The target is Autophagy-related protein 1 from Nectriaceae, possibly a single domain of it.

Target sequence: MSCHSQADSLCIAMEYVPTGDLQTYLRDHPALPEDDSRQITSQVLRGLAIMHGEGFAHRDIKPQNVLIQQRPTPTEPGPWWVKLSDFGISKRLEAAASGATTVIGTAEYMAPERLRCLPDIKYPAADMWALGVMTFSILTKSCMFPSPLRILEYETSPDTLFPRGSLDDFHVSSDGQAFIRALLRLKPDERLDSKAAICHAWVQSWMPSAPMIPDDRSE

Starting minibinder sequence: GKEELLEFFRSLAKKKGAVMERVVDGDLPIIRAYDPEKDEPLAGVPFEDTPEEEADRMLEIFKKRVE

Modelled complex:
């Protein structure tokens, strides 16, 4: 139902106003069912795949940068429609130009190689880690890594510390858990990349029928 | 605590002929040991916003990594 053109169609005009970001939504609503979470994750993933295929990385994947264009309501059951915000990229460029201190926040979505300041960071792989952490947050309303310490601890025993218990409590399927686990591989080269992630069973079980990705490229 | 974690990194840097520096990655200040001869980082840790009890656990993790 989205369209960039105006014309005299009221339906088209009503679909252009963003209704908010995913972080605000998650704060105010119960955890999303797996199917809803899959829709959101798959759309973000397809945006990442386009960016990564063009040689770019987002570098700031988090729920605050996922804009909700459309969501189901009790009277309008329908698919989620989300897109990635480039707002974080613009803030980074503006801050670099001014030399100002950026907004202080937590490193909840930061890949372990970034926390360790390793050389030659593969930022597309860091985006995929952040996608995994965000997918967990959508499914559980819990932060998997509420502090950098938790990420460092995860590095010591990832198989033991993977939050199977939490995911089981929210009835996340084995495919969903496998998807998240594959995004949270410690080594960037072993981590599920965006091209492979689109082909993952968990993502493929959602049958997209509406435009998801092209709209964020029209700006 | 945080003083002990910082001293660990100072000692590591001294042993390796490296320097201590502060870097910011996005919103996160990190203290790291940097090897100026190889022009590469050796190790880094989030520090400035780290609570004292978490610093103790980070120190244990880093001590095991150098063993």
């Amino acid at each position: 139902m989205s369209c960039h053109s105006q014309a005299d169609s009221l339906c088209i005009a009503m679909e252009y106003v963003p209704t908010g970001d995913l972080q605000t939504y998650l704060r105010d609503h119960p955890a999303l069912p797996e199917d809803d979470s899959r829709q959101i994750t798959s759309q973000v993933l397809r945006g990442l795949a386009i960016m990564h295929g063009e040689g770019f990385a987002h570098r700031d994947i988090k729920p605050q940068n996922v804009l909700i264009q459309q969501r189901p309501t009790p009277t309008e059951p329908g698919p989620w429609w989300v897109k990635l915000s480039d707002f974080g990229i613009s803030k980074r460029l503006e801050a670099a130009a001014s030399g100002a201190t950026t907004v202080i926040g937590t490193a909840e979505y930061m890949a372990p190689e970034r926390l360790r300041c390793l050389p030659d960071i593969k930022y597309p792989a860091a985006d995929m880690w952040a996608l995994g952490v965000m997918t967990f947050s959508i499914l559980t309303k819990s932060c998997m890594f509420p502090s950098p310490l938790r990420i460092l601890e995860y590095e010591t025993s990832p198989d033991t510390l993977f939050p199977r218990g939490s995911l089981d409590d929210f009835h996340v399927s084995s495919d969903g858990q496998a998807f998240i686990r594959a995004l949270l591989r410690l080594k960037p080269d072993e981590r599920l990349d965006s091209k492979a992630a689109i082909c993952h069973a968990w993502v493929q079980s959602w049958m997209p029928s509406a435009p998801m990705i092209p709209d964020d490229r029209s700006e | 605590g945080k003083e002990e974690l910082l001293e660990f990194f100072r000692s590591l840097a001294k042993k390796k002929g490296a320097v201590m520096e502060r870097v910011v990655d996005g919103d996160l200040p990190i203290i790291r040991a940097y090897d100026p001869e190889k022009d590469e980082p050796l190790a880094g840790v989030p520090f400035e916003d780290t609570p004292e009890e978490e610093a103790d656990r980070m120190l244990e993790i880093f001590k095991k990594r150098v063993e």

All structures and binding outcomes here are computed predictions, not laboratory measurements.

## Mutant 1: I61M

Benchmarked against the starting design, I61M ranks lower for predicted binding. It replaces a branched side chain in the binder's second helix with a longer, more flexible one. Neither sequence docks convincingly, so contacts cannot explain the drop. The starting design remains the parent sequence.

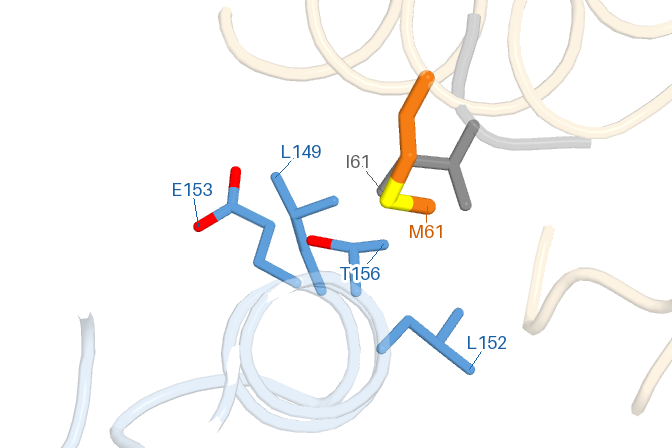
I61M near target Leu149, Leu152, Glu153 and Thr156, with the old side chain gray, the new one orange and target residues blue. Only one of the repeated predictions is pictured each time, with dashes for its possible hydrogen bonds; a bond that most other predictions lack is treated as absent in the text.

## Mutant 2: D27E/E54W/R57W/I61L

Relative to the parent sequence, D27E/E54W/R57W/I61L weakens the modelled association. It lengthens an acidic loop residue and, in the second helix, swaps two charged residues for tryptophans and isoleucine for leucine. The added hydrophobic surface yields no reliable placement on the target, and the changes are dropped.

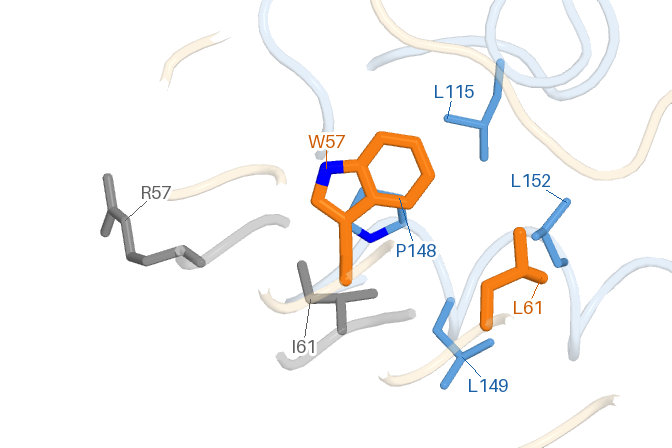
R57W and I61L near target Leu115, Pro148, Leu149 and Leu152, with the parent overlaid on the mutant's pose.

## Mutant 3: D27G

For D27G, predicted affinity is far higher than for the parent sequence. The binder now settles into a defined position, its loop residue Gly27 grazing target Ile104 and Gly105. Glycine has no side chain and can adopt backbone angles that other residues disfavor, which probably lets the two loops approach closely. This mutant becomes the parent sequence.

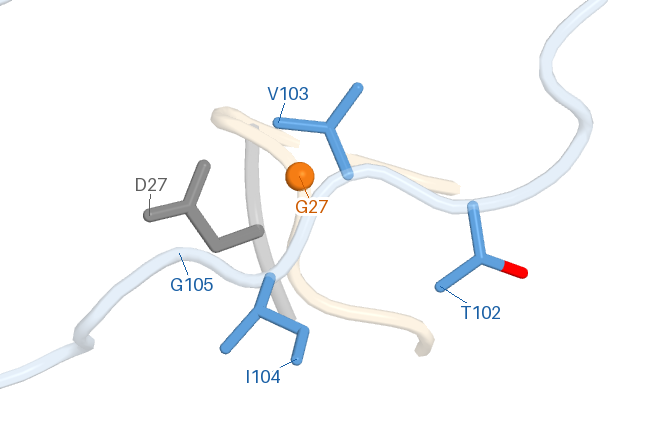
D27G beside target Thr102, Val103, Ile104 and Gly105.

## Mutant 4: L28N

Checked in silico, L28N looks like a downgrade. Leu28, on the binder's second strand, rests against target Ala107 and Met110, and asparagine does the same. A polar amide is probably a poorer partner for those nonpolar side chains. Elsewhere, target Cys117 loses contact with binder Val23 and gains it with binder Pro41. Leucine stays.

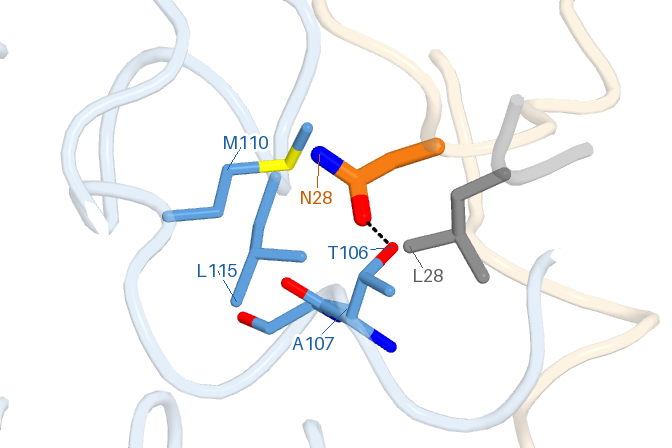
L28N beside target Thr106, Ala107, Met110 and Leu115.

## Mutant 5: G27M

Set against the parent sequence, G27M ranks far lower for predicted binding. The light contact with target Ile104 and Gly105 gives way to a complex with no dependable arrangement. Aspartate, glutamate and now methionine at binder position 27 all accompany uncertain docking, suggesting that the obstacle is having a side chain there, more than its charge. Glycine is retained.

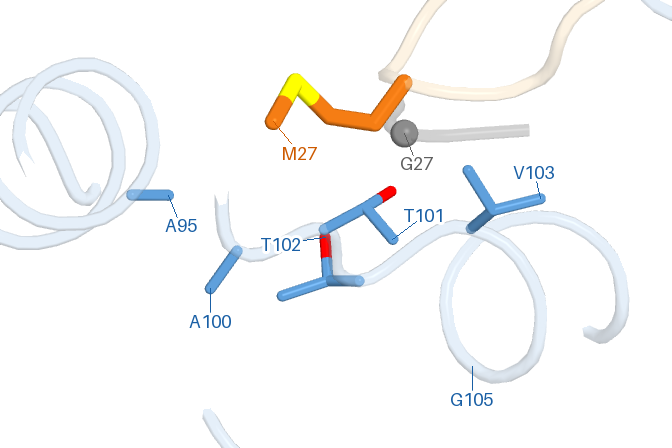
G27M near target Ala100, Thr101, Thr102, Val103 and Gly105.

## Mutant 6: G26Y

Compared with the parent sequence, G26Y weakens the computed association. The binder's loop residue Gly26 only brushes target Gly105, Met110 and Arg114. Tyrosine lies against target Arg59, Asp60, Met110 and Arg114, hydrogen bonding to Arg114 and to the backbone of Arg59 and Asp60. These richer contacts do not explain the decline, though the loop may depend on glycine's flexibility. The change is discarded.

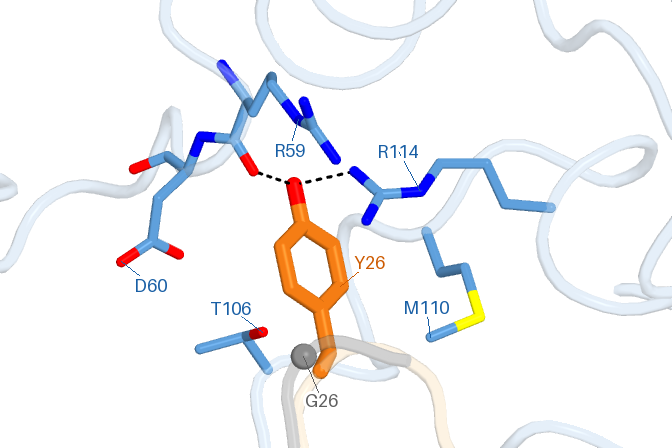
G26Y among target Arg59, Asp60, Thr106, Met110 and Arg114.

## Mutant 7: V23M

With V23M, expected affinity is similar to that of the parent sequence. Both side chains, on the binder's first strand, meet target Cys117. Binder Pro41 gains contact with Cys117, and binder Gly44 forms a backbone hydrogen bond with target Arg116. Meanwhile, binder Ile30 leaves target Leu115, and binder Arg32 loses its hydrogen bond to the Cys117 backbone. Gains and losses seem to cancel, and valine stays.

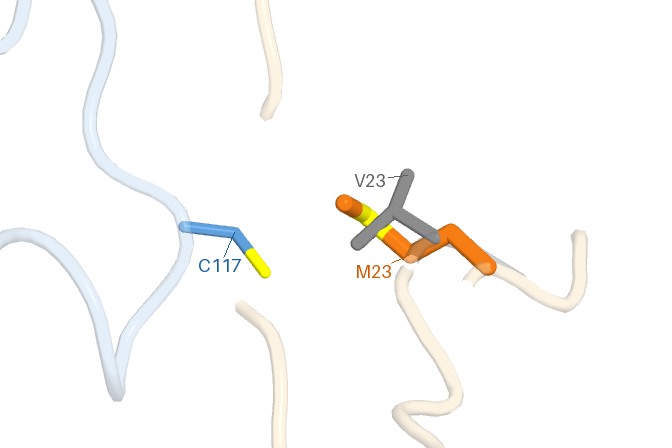
V23M next to target Cys117.

## Mutant 8: P41V

Evaluated computationally, P41V looks like a large upgrade. Pro41, on the binder's third strand, touches target Leu118 and Pro119, whereas valine touches only Leu118. However, binder Asp39 now meets Pro119, and binder Asp25 gains a hydrogen bond to target Tyr123. Valine suits strands and restores the backbone NH that proline lacks, so it may help seat the whole sheet. The mutant becomes the parent sequence.

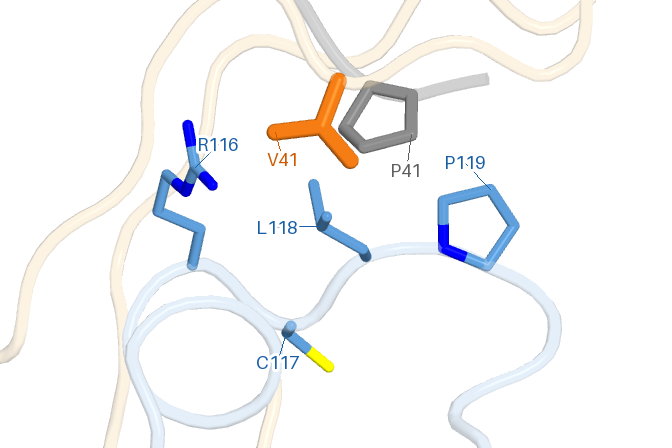
P41V beside target Arg116, Cys117, Leu118 and Pro119.

## Mutant 9: I30V/D39R/V41I/M58F

Benchmarked against the parent sequence, I30V/D39R/V41I/M58F ranks far lower for predicted binding. In the parent, Ile30 contacts target Leu115 and Cys117, Asp39 meets target Pro119, and Val41 meets target Leu118. Met58, in the binder's second helix, nestles against target Pro148, Leu149 and Leu152.

The mutant has no reliable docking position. A shorter residue 30 might leave a gap, or a rigid ring at 58 might crowd the target, but the effects cannot be separated. None of the changes is kept.

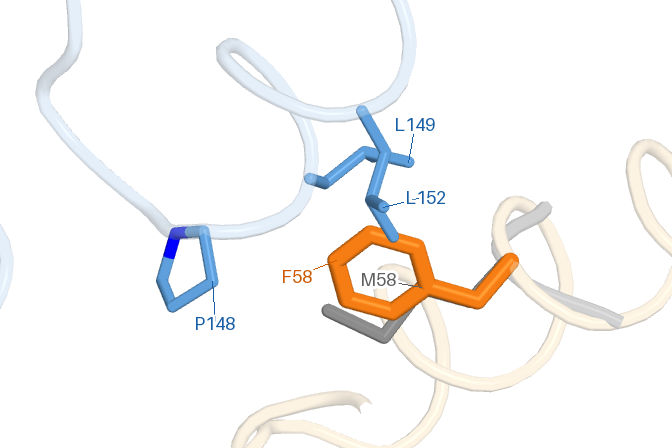
M58F near target Pro148, Leu149 and Leu152, with the mutant overlaid on the parent's pose.

## Mutant 10: D39N

Relative to the parent sequence, D39N leaves the modelled association about the same. Asparagine on the binder's third strand rests against target Pro119 just as aspartate does. The two have similar shapes, so the negative charge appears unimportant to this contact. The parent is unchanged.

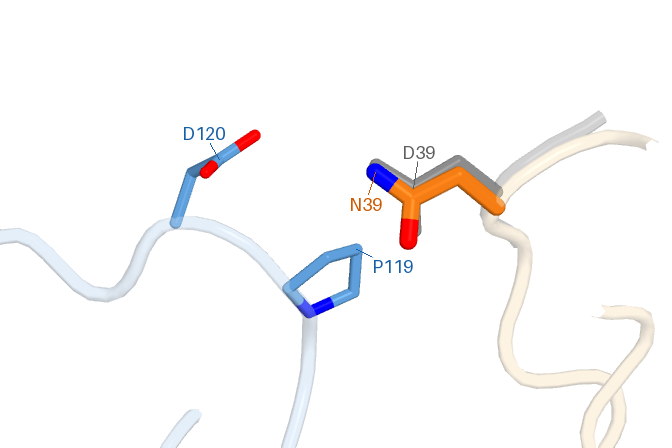
D39N near target Pro119 and Asp120.

## Mutant 11: V24E/L28V/D39N/T50V

For V24E/L28V/D39N/T50V, predicted affinity is higher than for the parent sequence. On the binder's first strand, Val24 makes no consistent contact, while Glu24 grazes target Cys117. Binder Val28 keeps leucine's contacts with target Ala107 and Met110 and adds Gly105 and Thr106, perhaps because a shorter side chain allows a closer approach. Binder Asn39 stays on target Pro119.

In a binder loop, Thr50 has no stable partner, but the nonpolar Val50 reaches target Pro148. Binder Asp49, Pro51 and Asp25 also gain contacts, with target Pro148, Ser147 and Met110 respectively. D39N alone is neutral, which points to the other changes without singling one out. All four enter the parent sequence.

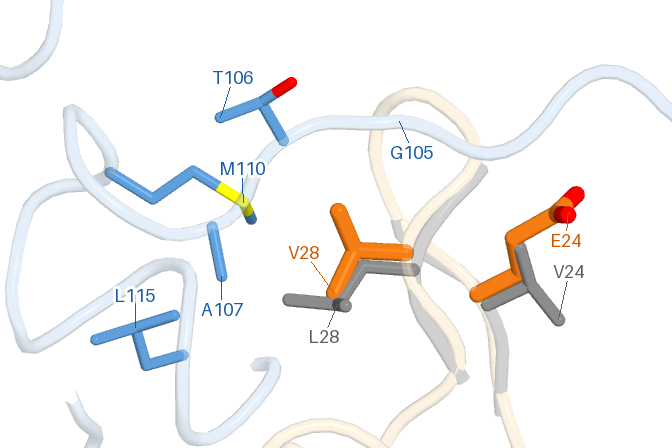
L28V and V24E, shown with target Gly105, Thr106, Ala107, Met110 and Leu115.

## Mutant 12: D25N/V28Q/R57Q/R65G

Checked in silico, D25N/V28Q/R57Q/R65G looks like a major downgrade, and the docking becomes uncertain. In the parent, Asp25 forms a salt bridge with target Arg114 and a hydrogen bond to target Tyr123. Arg57 and Arg65, in the binder's second helix, pair with target Glu153 and Glu155 and lean on Leu149 and Leu152, respectively.

The mutant removes these binder charges and puts a polar glutamine against target Ala107 and Met110. Any of these could be costly, and the parent is retained.

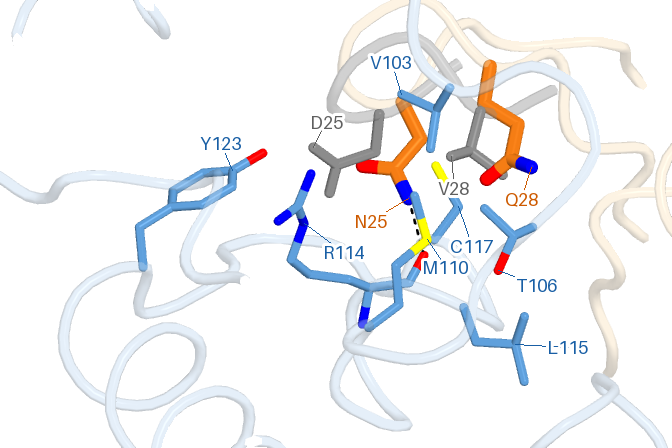
D25N and V28Q near target Thr106, Met110, Arg114, Leu115 and Tyr123.

## Mutant 13: E24Q/V28H/N39F/V45L

Measured against the parent sequence in the model, E24Q/V28H/N39F/V45L ranks far lower for predicted binding. In the parent, Glu24 only skims target Cys117, and Val45, on the third strand, skims target Leu115 and Pro148. Binder Val28 lies against target residues 105 to 107 and Met110, and binder Asn39 against target Pro119.

The mutant cannot be placed with confidence. Extra bulk at 28, 39 or 45 may prevent a close fit, though no individual cause is established. The changes are dropped.

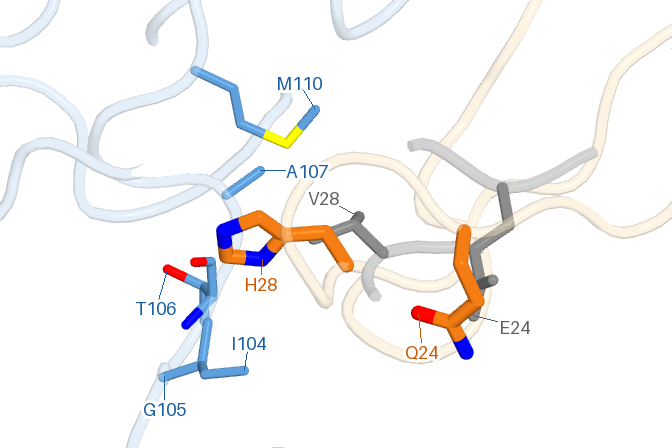
V28H and E24Q, shown with target Ile104, Gly105, Thr106, Ala107 and Met110.

## Mutant 14: P51F

Compared with the parent sequence, P51F makes little difference to the computed association. Proline and phenylalanine in this binder loop both touch target Ser147. The aromatic ring finds no new partner, and a small polar serine probably offers it little surface to bury against. Proline stays.

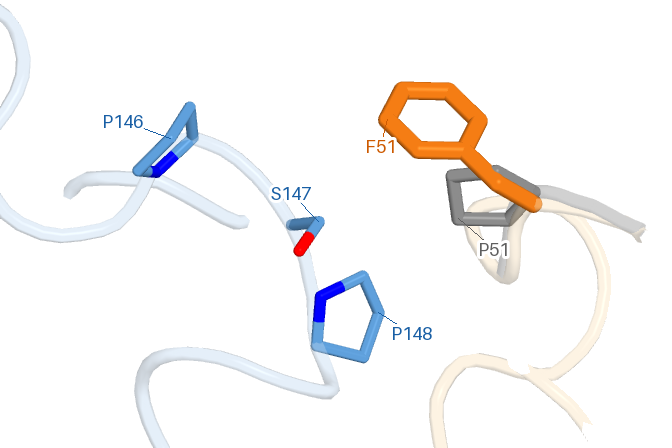
P51F beside target Pro146, Ser147 and Pro148.

## Mutant 15: V23I/V28I/D49Y/F62A

With V23I/V28I/D49Y/F62A, expected affinity is far below that of the parent sequence, and no trustworthy arrangement remains. The mutant enlarges binder residues that meet target Cys117 (Val23), Ala107 and Met110 (Val28), and Pro148 (Asp49). It also strips the ring from Phe62, which covers target Leu152 from the binder's second helix. Losing that ring is a plausible cause, but it is not tested alone. The parent is kept.

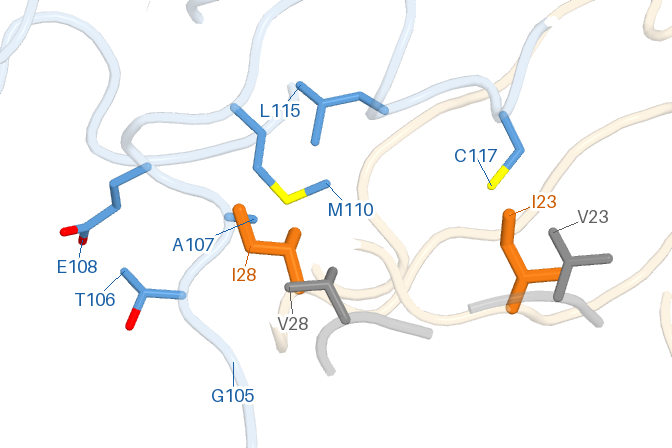
V28I and V23I near target Gly105, Thr106, Ala107, Met110 and Cys117, with the mutant overlaid on the parent's pose.

## Mutant 16: E24P

Evaluated computationally, E24P looks like a large downgrade. Binder Glu24 only grazes target Cys117, and proline makes no consistent contact. The neighbors suffer too: binder Asp25 loses its hydrogen bond and packing with target Tyr123, and binder Val28 leaves target Gly105. Proline probably distorts the first strand and shifts the residues that follow it. Glutamate stays.

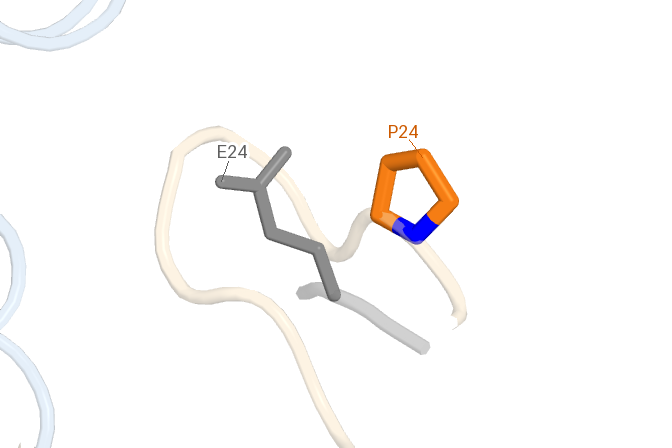
E24P, with no target residue close enough to be drawn.

## What the predictions favor

The best design is mutant 11, which carries V24E/D27G/L28V/D39N/P41V/T50V. It ranks far above the starting design for predicted binding and has a confidently modelled interface.

Final sequence: GKEELLEFFRSLAKKKGAVMERVEDGGVPIIRAYDPEKNEVLAGVPFEDVPEEEADRMLEIFKKRVE

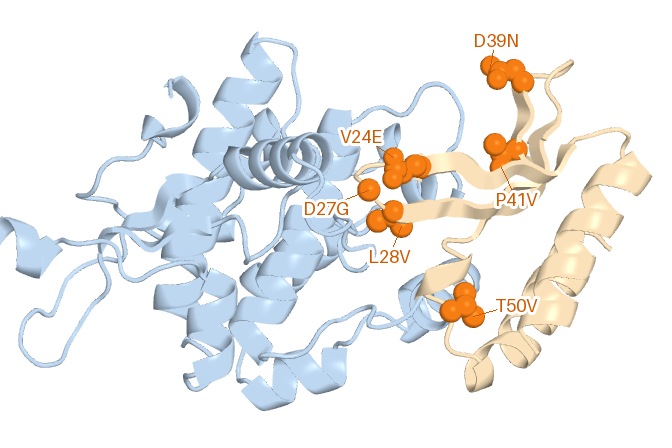
The whole final complex, with the target pale blue, the binder pale orange and the side chains that differ from the start as orange spheres.

The predictions favor a flexible binder loop with glycine at 26 and 27, where Gly27 makes a backbone hydrogen bond to target Gly105. Beside it, they favor a nonpolar residue at 28, valine in the best design, against target Ala107 and Met110. An acidic Asp25 complements target Arg114 and Tyr123.

Along the binder's sheet, hydrophobic Val23, Ile30 and Val41 cover the target from Leu115 to Leu118, and Arg32 hydrogen bonds to the backbone of target Cys117. Binder positions 23, 39 and 51 each tolerate the one substitution tested alone.

The target's Pro148, Leu149 and Leu152 form a nonpolar patch, met by binder Pro46, Val50, Met58, Ile61 and Phe62. At its rim, binder Glu54 hydrogen bonds to target Ser147, while binder Arg57 and Arg65 pair with target Glu153 and Glu155, although Arg65 also sits near the like-charged target Arg116. Support for these residues comes from modelled contacts and combined changes, so their individual weight is uncertain.

The predictions argue against side chains at binder position 27, tyrosine at 26, polar residues at 28, proline at strand positions 24 and 41, and removing the salt bridges together. Extra bulk or extra contacts alone do not ensure better predicted binding to this target.